The target is a Sel1 repeat family protein from Thalassiosira oceanica, possibly a single domain of it.

Target sequence: MAKAFRHFEEAAMSGHVPARYKLGYMECEAGNYDLALQHWMIAAKMGEENSLNLVKSLFVAGLATKADYAAALRGYQSAIEEMSSPDRDKAENIGS

Starting nanobody, numbered sequentially along the chain: QVQLQESGGGLVQAGGSLRLSCAASGSIDSFKILGWYRQAPGKQRELVAVIIEDFILYADSVKGRFTISRDNAKNTVYLQMDSLRPEDTAVYYCNAADGDENFTRYWGQGTQVTVSS

Computed backbone of the complex, before any changes:
């Protein structure tokens, strides 16, 4: 038990996206739903699909707003587009 | 289409307990969201408790008093309500939403809970 908590804390302090998802889980278990949502929104905006799906589920359940989900979705899509769009950099270099 | 049927409502004195059951006509294994909501007269429906995948969340007003659970083998969701208060008086609705693209939602018809002073 103590080793698992220390491991998650260490990973979260390093900024790993999967660790941030787990921080949201820990806050949720503690009843801190606003903090949990914040962690999952951040992870979703960094391109973590499980966190985006969770924000959507919270919206459907009435625990997140439509604006929360829309912001998470916009951030997710931007992150995915940036990661999967190397041709954009090539187009800028080539010019007209 | 899945049908949901609540039972276990009734009249109880403050401080008492009730257990609500929500029987589904089909498997609940695939539902991403299973929950209980309530609506008091003249008020909007509000969340009471919800299971989202592996997470359980409660409204602040019921934390420590209510417990949601599920039995997949019986396709049933439960709400154990302890330390009941008059402000818990409402119609309680079972809700399920699957995890498909549209998050199709299913509602029961409701069961009345009345908590007397």
């Amino acid at each position: 038990m103590a080793k698992a908590f220390r491991h998650f804390e260490e990973a979260a302090m390093s900024g790993h996206v999967p660790a941030r998802y787990k921080l949201g889980y820990m806050e949720c278990e503690a009843g801190n739903y606003d903090l949990a949502l914040q962690h999952w929104m951040i992870a979703a905006k960094m391109g973590e699909e499980n966190s985006l799906n969770l924000v959507k589920s919270l919206f459907v359940a009435g625990l997140a707003t439509k604006a929360d989900y829309a912001a998470a979705l916009r951030g997710y899509q931007s992150a995915i587009e940036e990661m999967s769009s190397p041709d954009r950099d090539k187009a800028e270099n080539i010019g007209s | 289409q899945v049908q949901l049927q609540e039972s276990g409502g009734g009249l109880v004195q403050a401080g008492g307990s009730l257990r609500l059951s929500c029987a589904a006509s089909g498997s609940i294994d695939s539902f991403k969201i299973l929950g209980w909501y309530r609506q008091a007269p003249g008020k909007q429906r509000e969340l009471v408790a919800v299971i989202i995948e592996d997470f359980i969340l409660y409204a602040d007003s019921v934390k420590g008093r209510f417990t949601i659970s599920r039995d997949n083998a019986k396709n049933t969701v439960y709400l154990q309500m302890d330390s009941l208060r008059p402000e818990d008086t409402a119609v309680y609705y079972c809700n399920a939403a699957d995890g498909d693209e549209n998050f199709t939602r299913y509602w029961g018809q409701g069961t009345q809970v009345t908590v007397s002073s």

Nothing here is measured in a laboratory: every structure and every effect on binding is a computed prediction.

## Charge at position 105

What happens when R105E reverses a charge in the binder's CDR3? The variant is expected to be a much weaker binder than the starting design. Arg105 donates a hydrogen bond to the backbone of target Val60, whereas with Glu105 no reliable bound arrangement emerges. A carboxylate cannot donate that bond and may be repelled by a backbone carbonyl. The starting design remains the current lead.

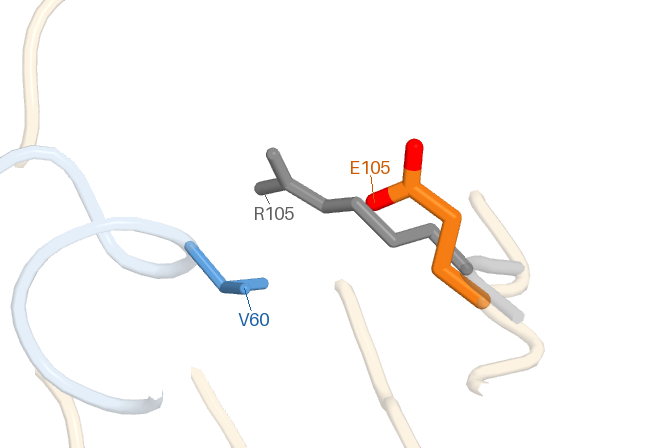
R105E beside target Val60, overlaid on the earlier pose, with the old side chain gray, the new one orange and target residues blue. Throughout, dashed lines are the polar contacts of just the one model drawn; the text follows the consensus of the predictions, so the two can differ.

## Proline and histidine

How does the binder fare with L57P in CDR2 and G99H in CDR3? The pair is expected to help, and the variant becomes the current lead. Leu57 lies against target Cys28, Tyr33 and Leu63, and Pro57 keeps the last two. Neither glycine nor histidine at 99 holds a steady contact. Nearby, binder Phe55 trades target Leu54 for Leu58, while binder Ile52 loses Ser57 and Leu58. Proline may stiffen the loop usefully, but the contacts do not explain the gain, and neither edit can claim it alone.

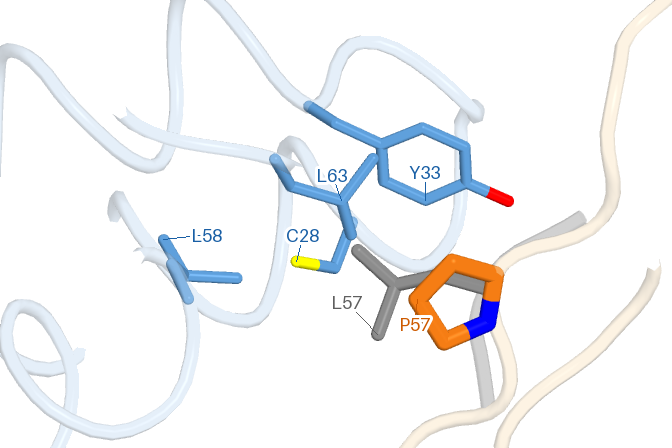
L57P with target Cys28, Tyr33, Leu58 and Leu63.

## Two aromatic rings

Is there room for I33F in CDR1 together with P57Y in CDR2? This combination is expected to hurt badly, so it is dropped. Binder Phe33 keeps isoleucine's contacts with target Ser57 and Val60 and adds Ala61, while Tyr57 meets target Tyr33 and Leu63 just as proline does. Binder Ile52 also regains Ser57, and Glu53 reaches Tyr25 and Leu54. More contacts evidently need not mean a better fit. Crowding or the loss of proline's rigidity could be responsible.

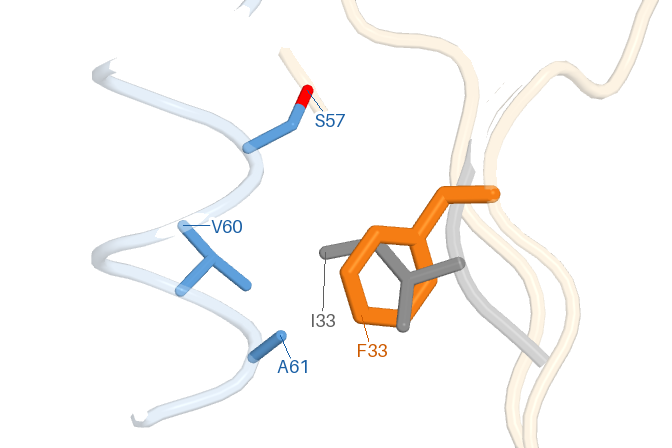
I33F with target Ser57, Val60 and Ala61.

## Isoleucine at position 99

What does H99I do on its own in CDR3? It gives what is expected to be a stronger binder, and is carried forward. His99 has no lasting partner, but Ile99 rests against target Asn53, Lys56 and Ser57 and makes a backbone hydrogen bond to Lys56. Those target residues are polar, yet their carbon atoms offer a surface for a branched hydrocarbon. The gain probably comes from seating this part of the loop on the helix.

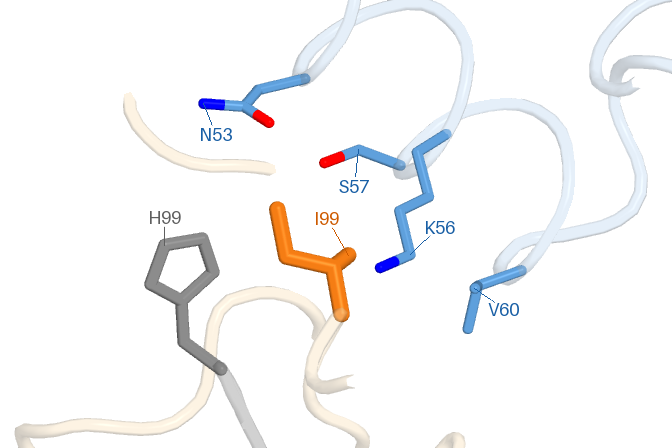
H99I with target Asn53, Lys56, Ser57 and Val60, the old binder overlaid on the new pose.

## Positions 58 and 103

Suppose Y58D in CDR2 is combined with F103Y in CDR3: what follows? A far weaker binder is expected, and neither edit is kept. In the current lead, binder Tyr58 makes a backbone hydrogen bond to target Tyr33, and Phe103 covers target Lys56, Phe59 and Val60. The variant has no dependable placement on the target. Aspartate replaces a ring with a charge, and tyrosine brings a hydroxyl to a largely nonpolar patch; either could be costly.

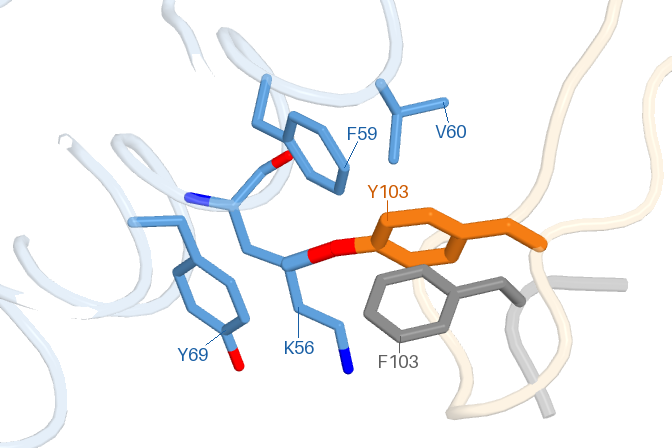
F103Y with target Lys56, Phe59, Val60 and Tyr69.

## Leucine at position 55

What comes of exchanging a CDR2 ring for an aliphatic chain with F55L? The edit is expected to help, and it joins the current lead. Phe55 contacts target Tyr25, Cys28, Trp40 and Leu58, and Leu55 retains all but Leu58. Binder Ile52 recovers Ser57, although Ile33 loses Ala61 and Asp100 loses a backbone hydrogen bond to Lys56. Leucine plausibly fits this hydrophobic patch more comfortably than the rigid ring, letting the loop settle.

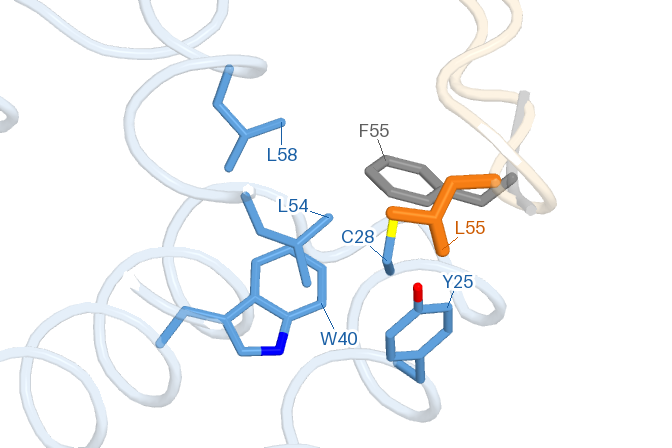
F55L with target Tyr25, Cys28, Trp40, Leu54 and Leu58.

## One shorter, one longer

Where does L55V in CDR2, paired with D100E in CDR3, leave the design? It is expected to be a weaker binder, so the current lead stands. Val55 still meets target Tyr25 and Cys28 but no longer reaches Trp40. Glu100, like aspartate, only grazes target Lys56, and binder Ile33 picks up Ala61. Valine being too short is a reasonable inference, though the second edit prevents a firm verdict.

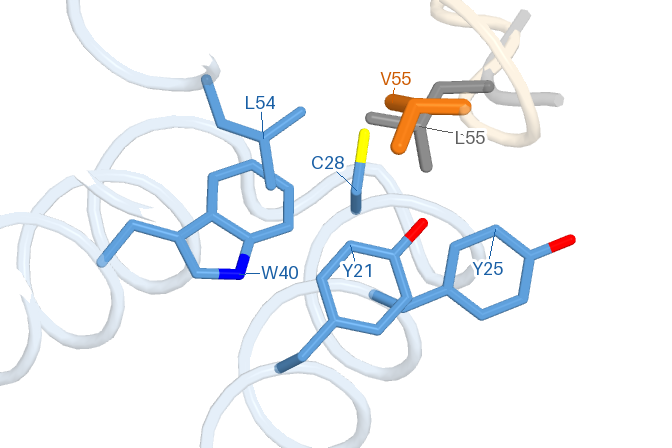
L55V with target Tyr21, Tyr25, Cys28, Trp40 and Leu54.

## Arginine at position 57

How does a long, charged side chain do in CDR2 with P57R? This edit is expected to hurt, and proline stays. Arg57 keeps target Tyr33 and Leu63 and adds Cys28, while binder Ile52 gains Leu58. However, neighboring binder Tyr58 loses its backbone hydrogen bond to Tyr33. Proline may hold the backbone in position for that bond, and a charge probably suits these nonpolar neighbors poorly.

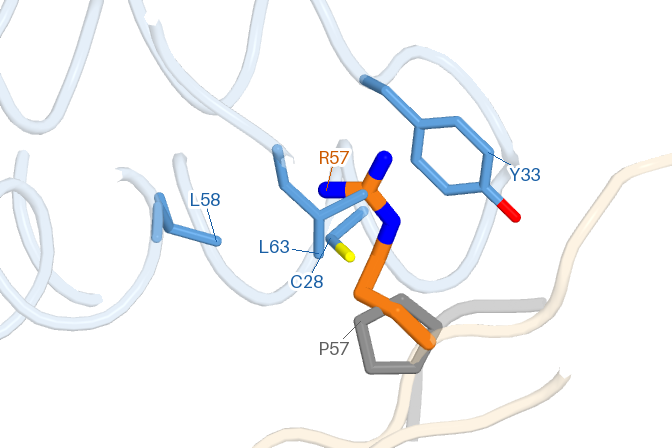
P57R with target Cys28, Tyr33, Leu58 and Leu63.

## Two conservative CDR2 edits

Do changes as mild as I52L and Y58F matter? Together they are expected to make a weaker binder, and both are set aside. Leu52 keeps isoleucine's contact with target Ser57 and adds Leu58. Phe58 preserves the backbone hydrogen bond to target Tyr33, and binder Ile33 gains Ala61. These contacts leave the decline unexplained; the altered branching or the missing hydroxyl could lie behind it.

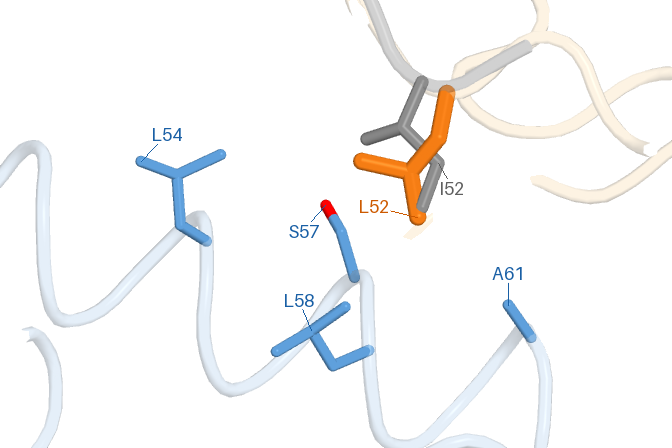
I52L with target Leu54, Ser57, Leu58 and Ala61.

## Neutral polar residues in CDR3

What is the effect of N102T with R105Q? Predicted binding is about the same, and the current lead is retained. Position 102 has no steady target partner with either residue. Gln105 still leans on target Val60 but lacks arginine's hydrogen bond to its backbone, while binder Ile33 gains Ala61. That bond therefore looks dispensable here, suggesting that the earlier trouble with glutamate owes more to its negative charge.

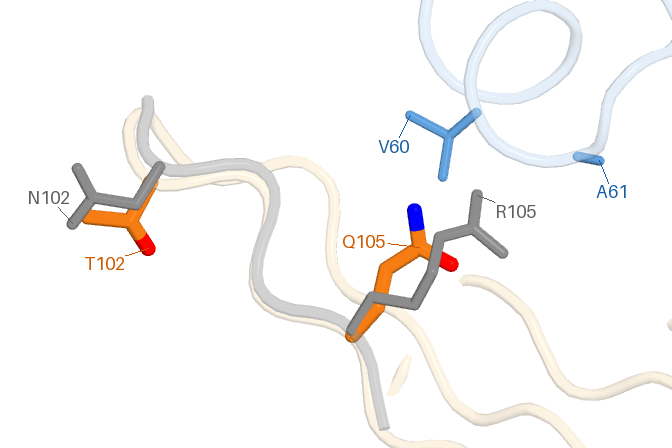
R105Q and N102T with target Val60 and Ala61.

## Valine at position 33

And if N102T is instead paired with I33V in CDR1? The variant is expected to bind much as the current lead does, and is not adopted. Binder Val33 keeps target Ser57 and Val60 and also touches Ala61, while Thr102, like asparagine, makes no consistent contact. A small branched hydrocarbon seems sufficient against this stretch of helix.

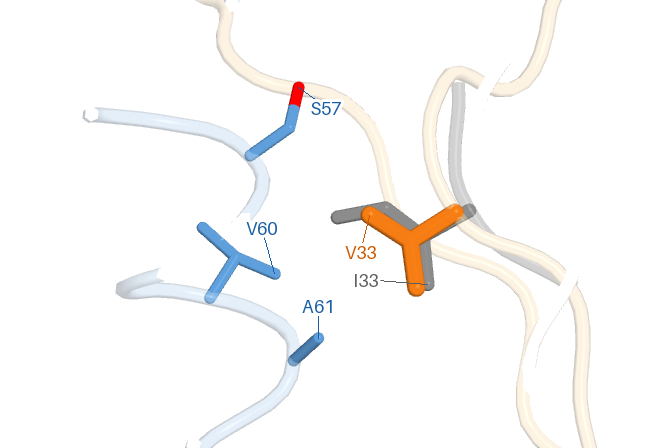
I33V with target Ser57, Val60 and Ala61.

## Glutamine at position 52

Would I52Q in CDR2 suit the target? It is expected to hurt severely, so isoleucine stays. Ile52 sits against target Ser57, but with Gln52 the binder finds no convincing pose. A neighboring serine might seem to invite an amide, yet target Leu58 is also close. Glutamine may be buried without good hydrogen-bond partners, or may support the loop's shape less well.

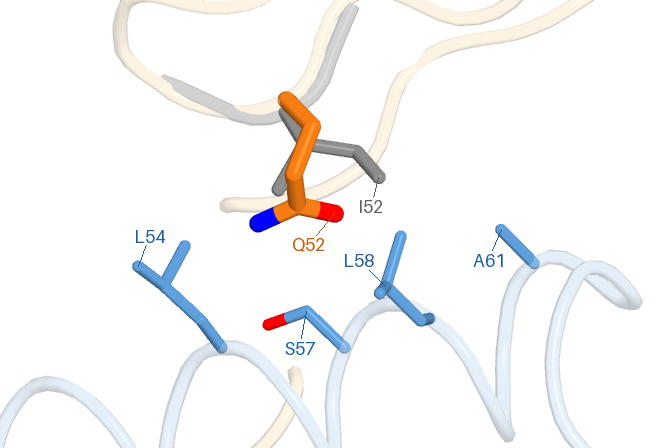
I52Q with target Leu54, Ser57, Leu58 and Ala61, overlaid on the earlier pose.

## Methionine at position 103

Does it matter if F103M removes a ring from CDR3? Little change in binding is expected, and the current lead keeps phenylalanine. Met103 covers the same target residues, Lys56, Phe59 and Val60, and binder Asp100 regains its backbone hydrogen bond to Lys56. This position appears to need hydrophobic bulk, which a flexible thioether supplies about as well as an aromatic ring.

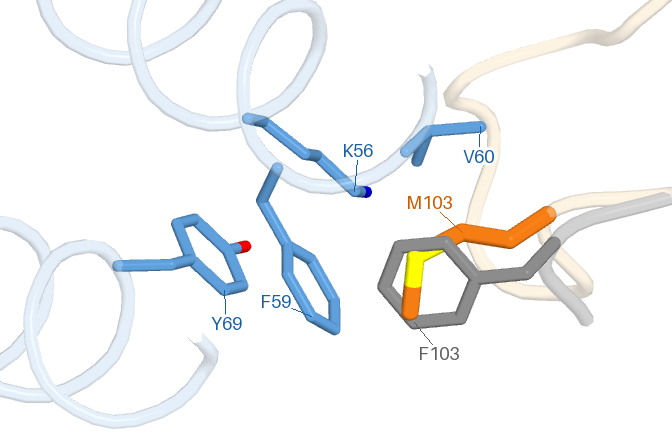
F103M with target Lys56, Phe59, Val60 and Tyr69.

## Lysine at position 33

What does I33K bring to CDR1? The result is expected to be a far weaker binder, and the edit is discarded. Binder Ile33 lies against target Ser57 and Val60, whereas the lysine variant cannot be placed with any confidence. Those partners offer nothing to balance a positive charge, so burying a long, charged side chain there is probably expensive.

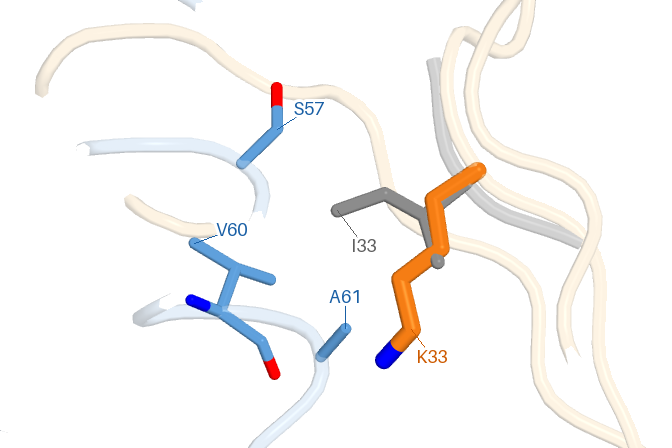
I33K with target Ser57, Val60 and Ala61, overlaid on the earlier pose.

## Branching at position 55

Can the target tell two isomers apart when L55I is made in CDR2? The edit is expected neither to help nor to hurt appreciably, and leucine remains. Ile55 meets the same target residues, Tyr25, Cys28 and Trp40. Taken with phenylalanine and valine, this suggests that a medium size with enough reach for Trp40 matters more than where the chain branches.

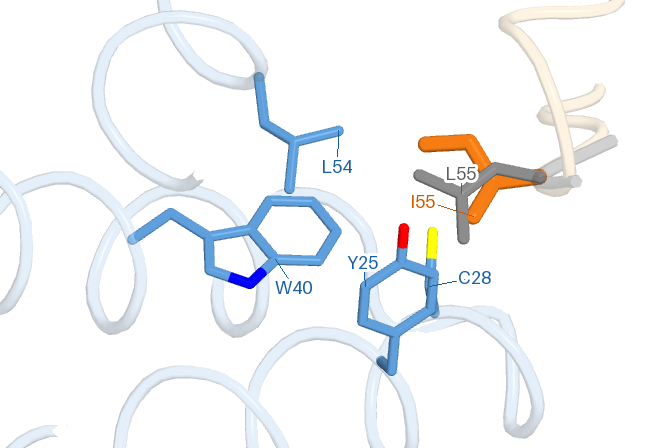
L55I with target Tyr25, Cys28, Trp40 and Leu54.

## Trimming positions 58 and 99

What about Y58F in CDR2 alongside I99V in CDR3? The pair is expected to hurt, leaving the current lead in place. Phe58 keeps the backbone hydrogen bond to target Tyr33. Val99 keeps its own to Lys56 and still touches Lys56 and Ser57, but exchanges Asn53 for Val60. Binder Ile52 loses Ser57, and Ile33 gains Ala61. Shorter reach at 99 may contribute, but Y58F now appears in two variants predicted to be weaker, without ever being tested alone.

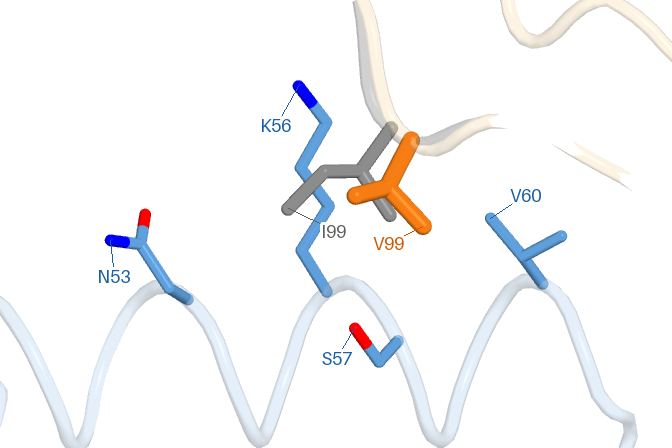
I99V with target Asn53, Lys56, Ser57 and Val60.

## Leucine at position 50

What changes when V50L adds one carbon in CDR2? A much weaker binder is expected, so valine is kept. Val50 only brushes target Ala61; Leu50 presses against it, and binder Ile52 loses Ser57. The larger side chain may act as a wedge, holding its neighbor away from the helix.

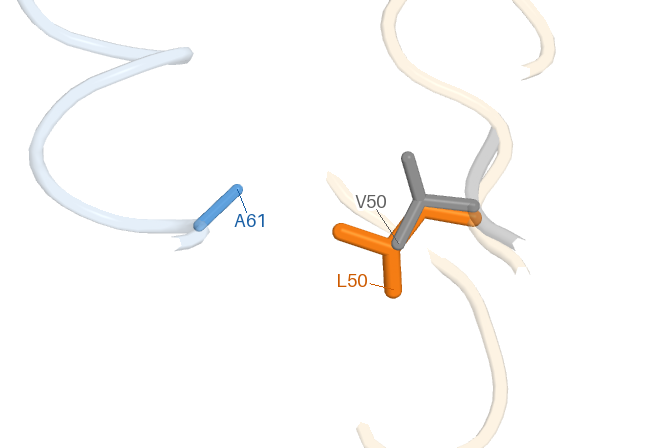
V50L with target Ala61.

## What this target wants

The best design overall is the one reached with F55L. It differs from the start by F55L, L57P and G99I, and is expected to be a much stronger binder, with a confidently modelled interface.

Final sequence: QVQLQESGGGLVQAGGSLRLSCAASGSIDSFKILGWYRQAPGKQRELVAVIIEDLIPYADSVKGRFTISRDNAKNTVYLQMDSLRPEDTAVYYCNAADIDENFTRYWGQGTQVTVSS

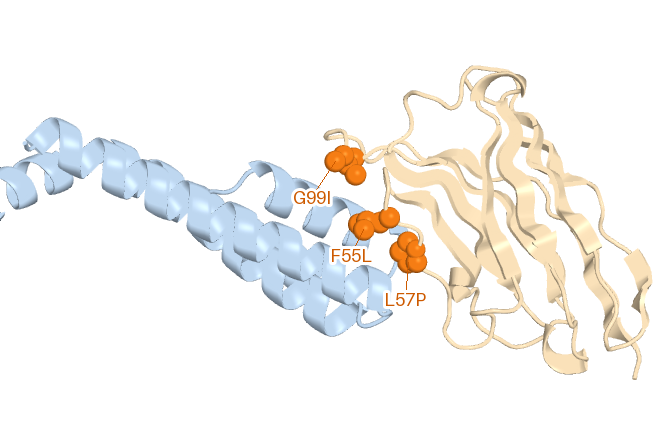
The final complex, with the target pale blue, the binder pale orange and side chains that differ from the start as orange spheres.

The predictions favor well-fitted hydrophobic side chains on the target's helices. In CDR2, that means leucine or isoleucine at 55 against target Tyr25, Cys28 and Trp40, isoleucine at 52 against Ser57, and proline at 57 against Tyr33 and Leu63. Position 33 in CDR1 suits isoleucine or valine against Ser57 and Val60. In CDR3, isoleucine at 99 is favored against Asn53, Lys56 and Ser57, and phenylalanine or methionine at 103 against Lys56, Phe59 and Val60.

Hydrogen bonds surround this core. Binder Asp54 bonds to target Tyr25, the backbone of Tyr58 to Tyr33, and framework Tyr37 to the backbone of Ala61, while framework Leu47 covers Ala61 and Leu63. Tyrosine is the safest choice at 58. Arg105 bonds to the backbone of Val60, though glutamine appears tolerable there.

The predictions argue against glutamate at 105, lysine at 33, arginine at 57, glutamine at 52 and extra bulk at 50. Aromatic rings at 33 and 57, Y58D with F103Y, and valine at 55 or 99 also deserve caution, although each is seen only in a paired edit. Throughout, the predictions favor a side chain that fits its space over one that merely touches more of the target.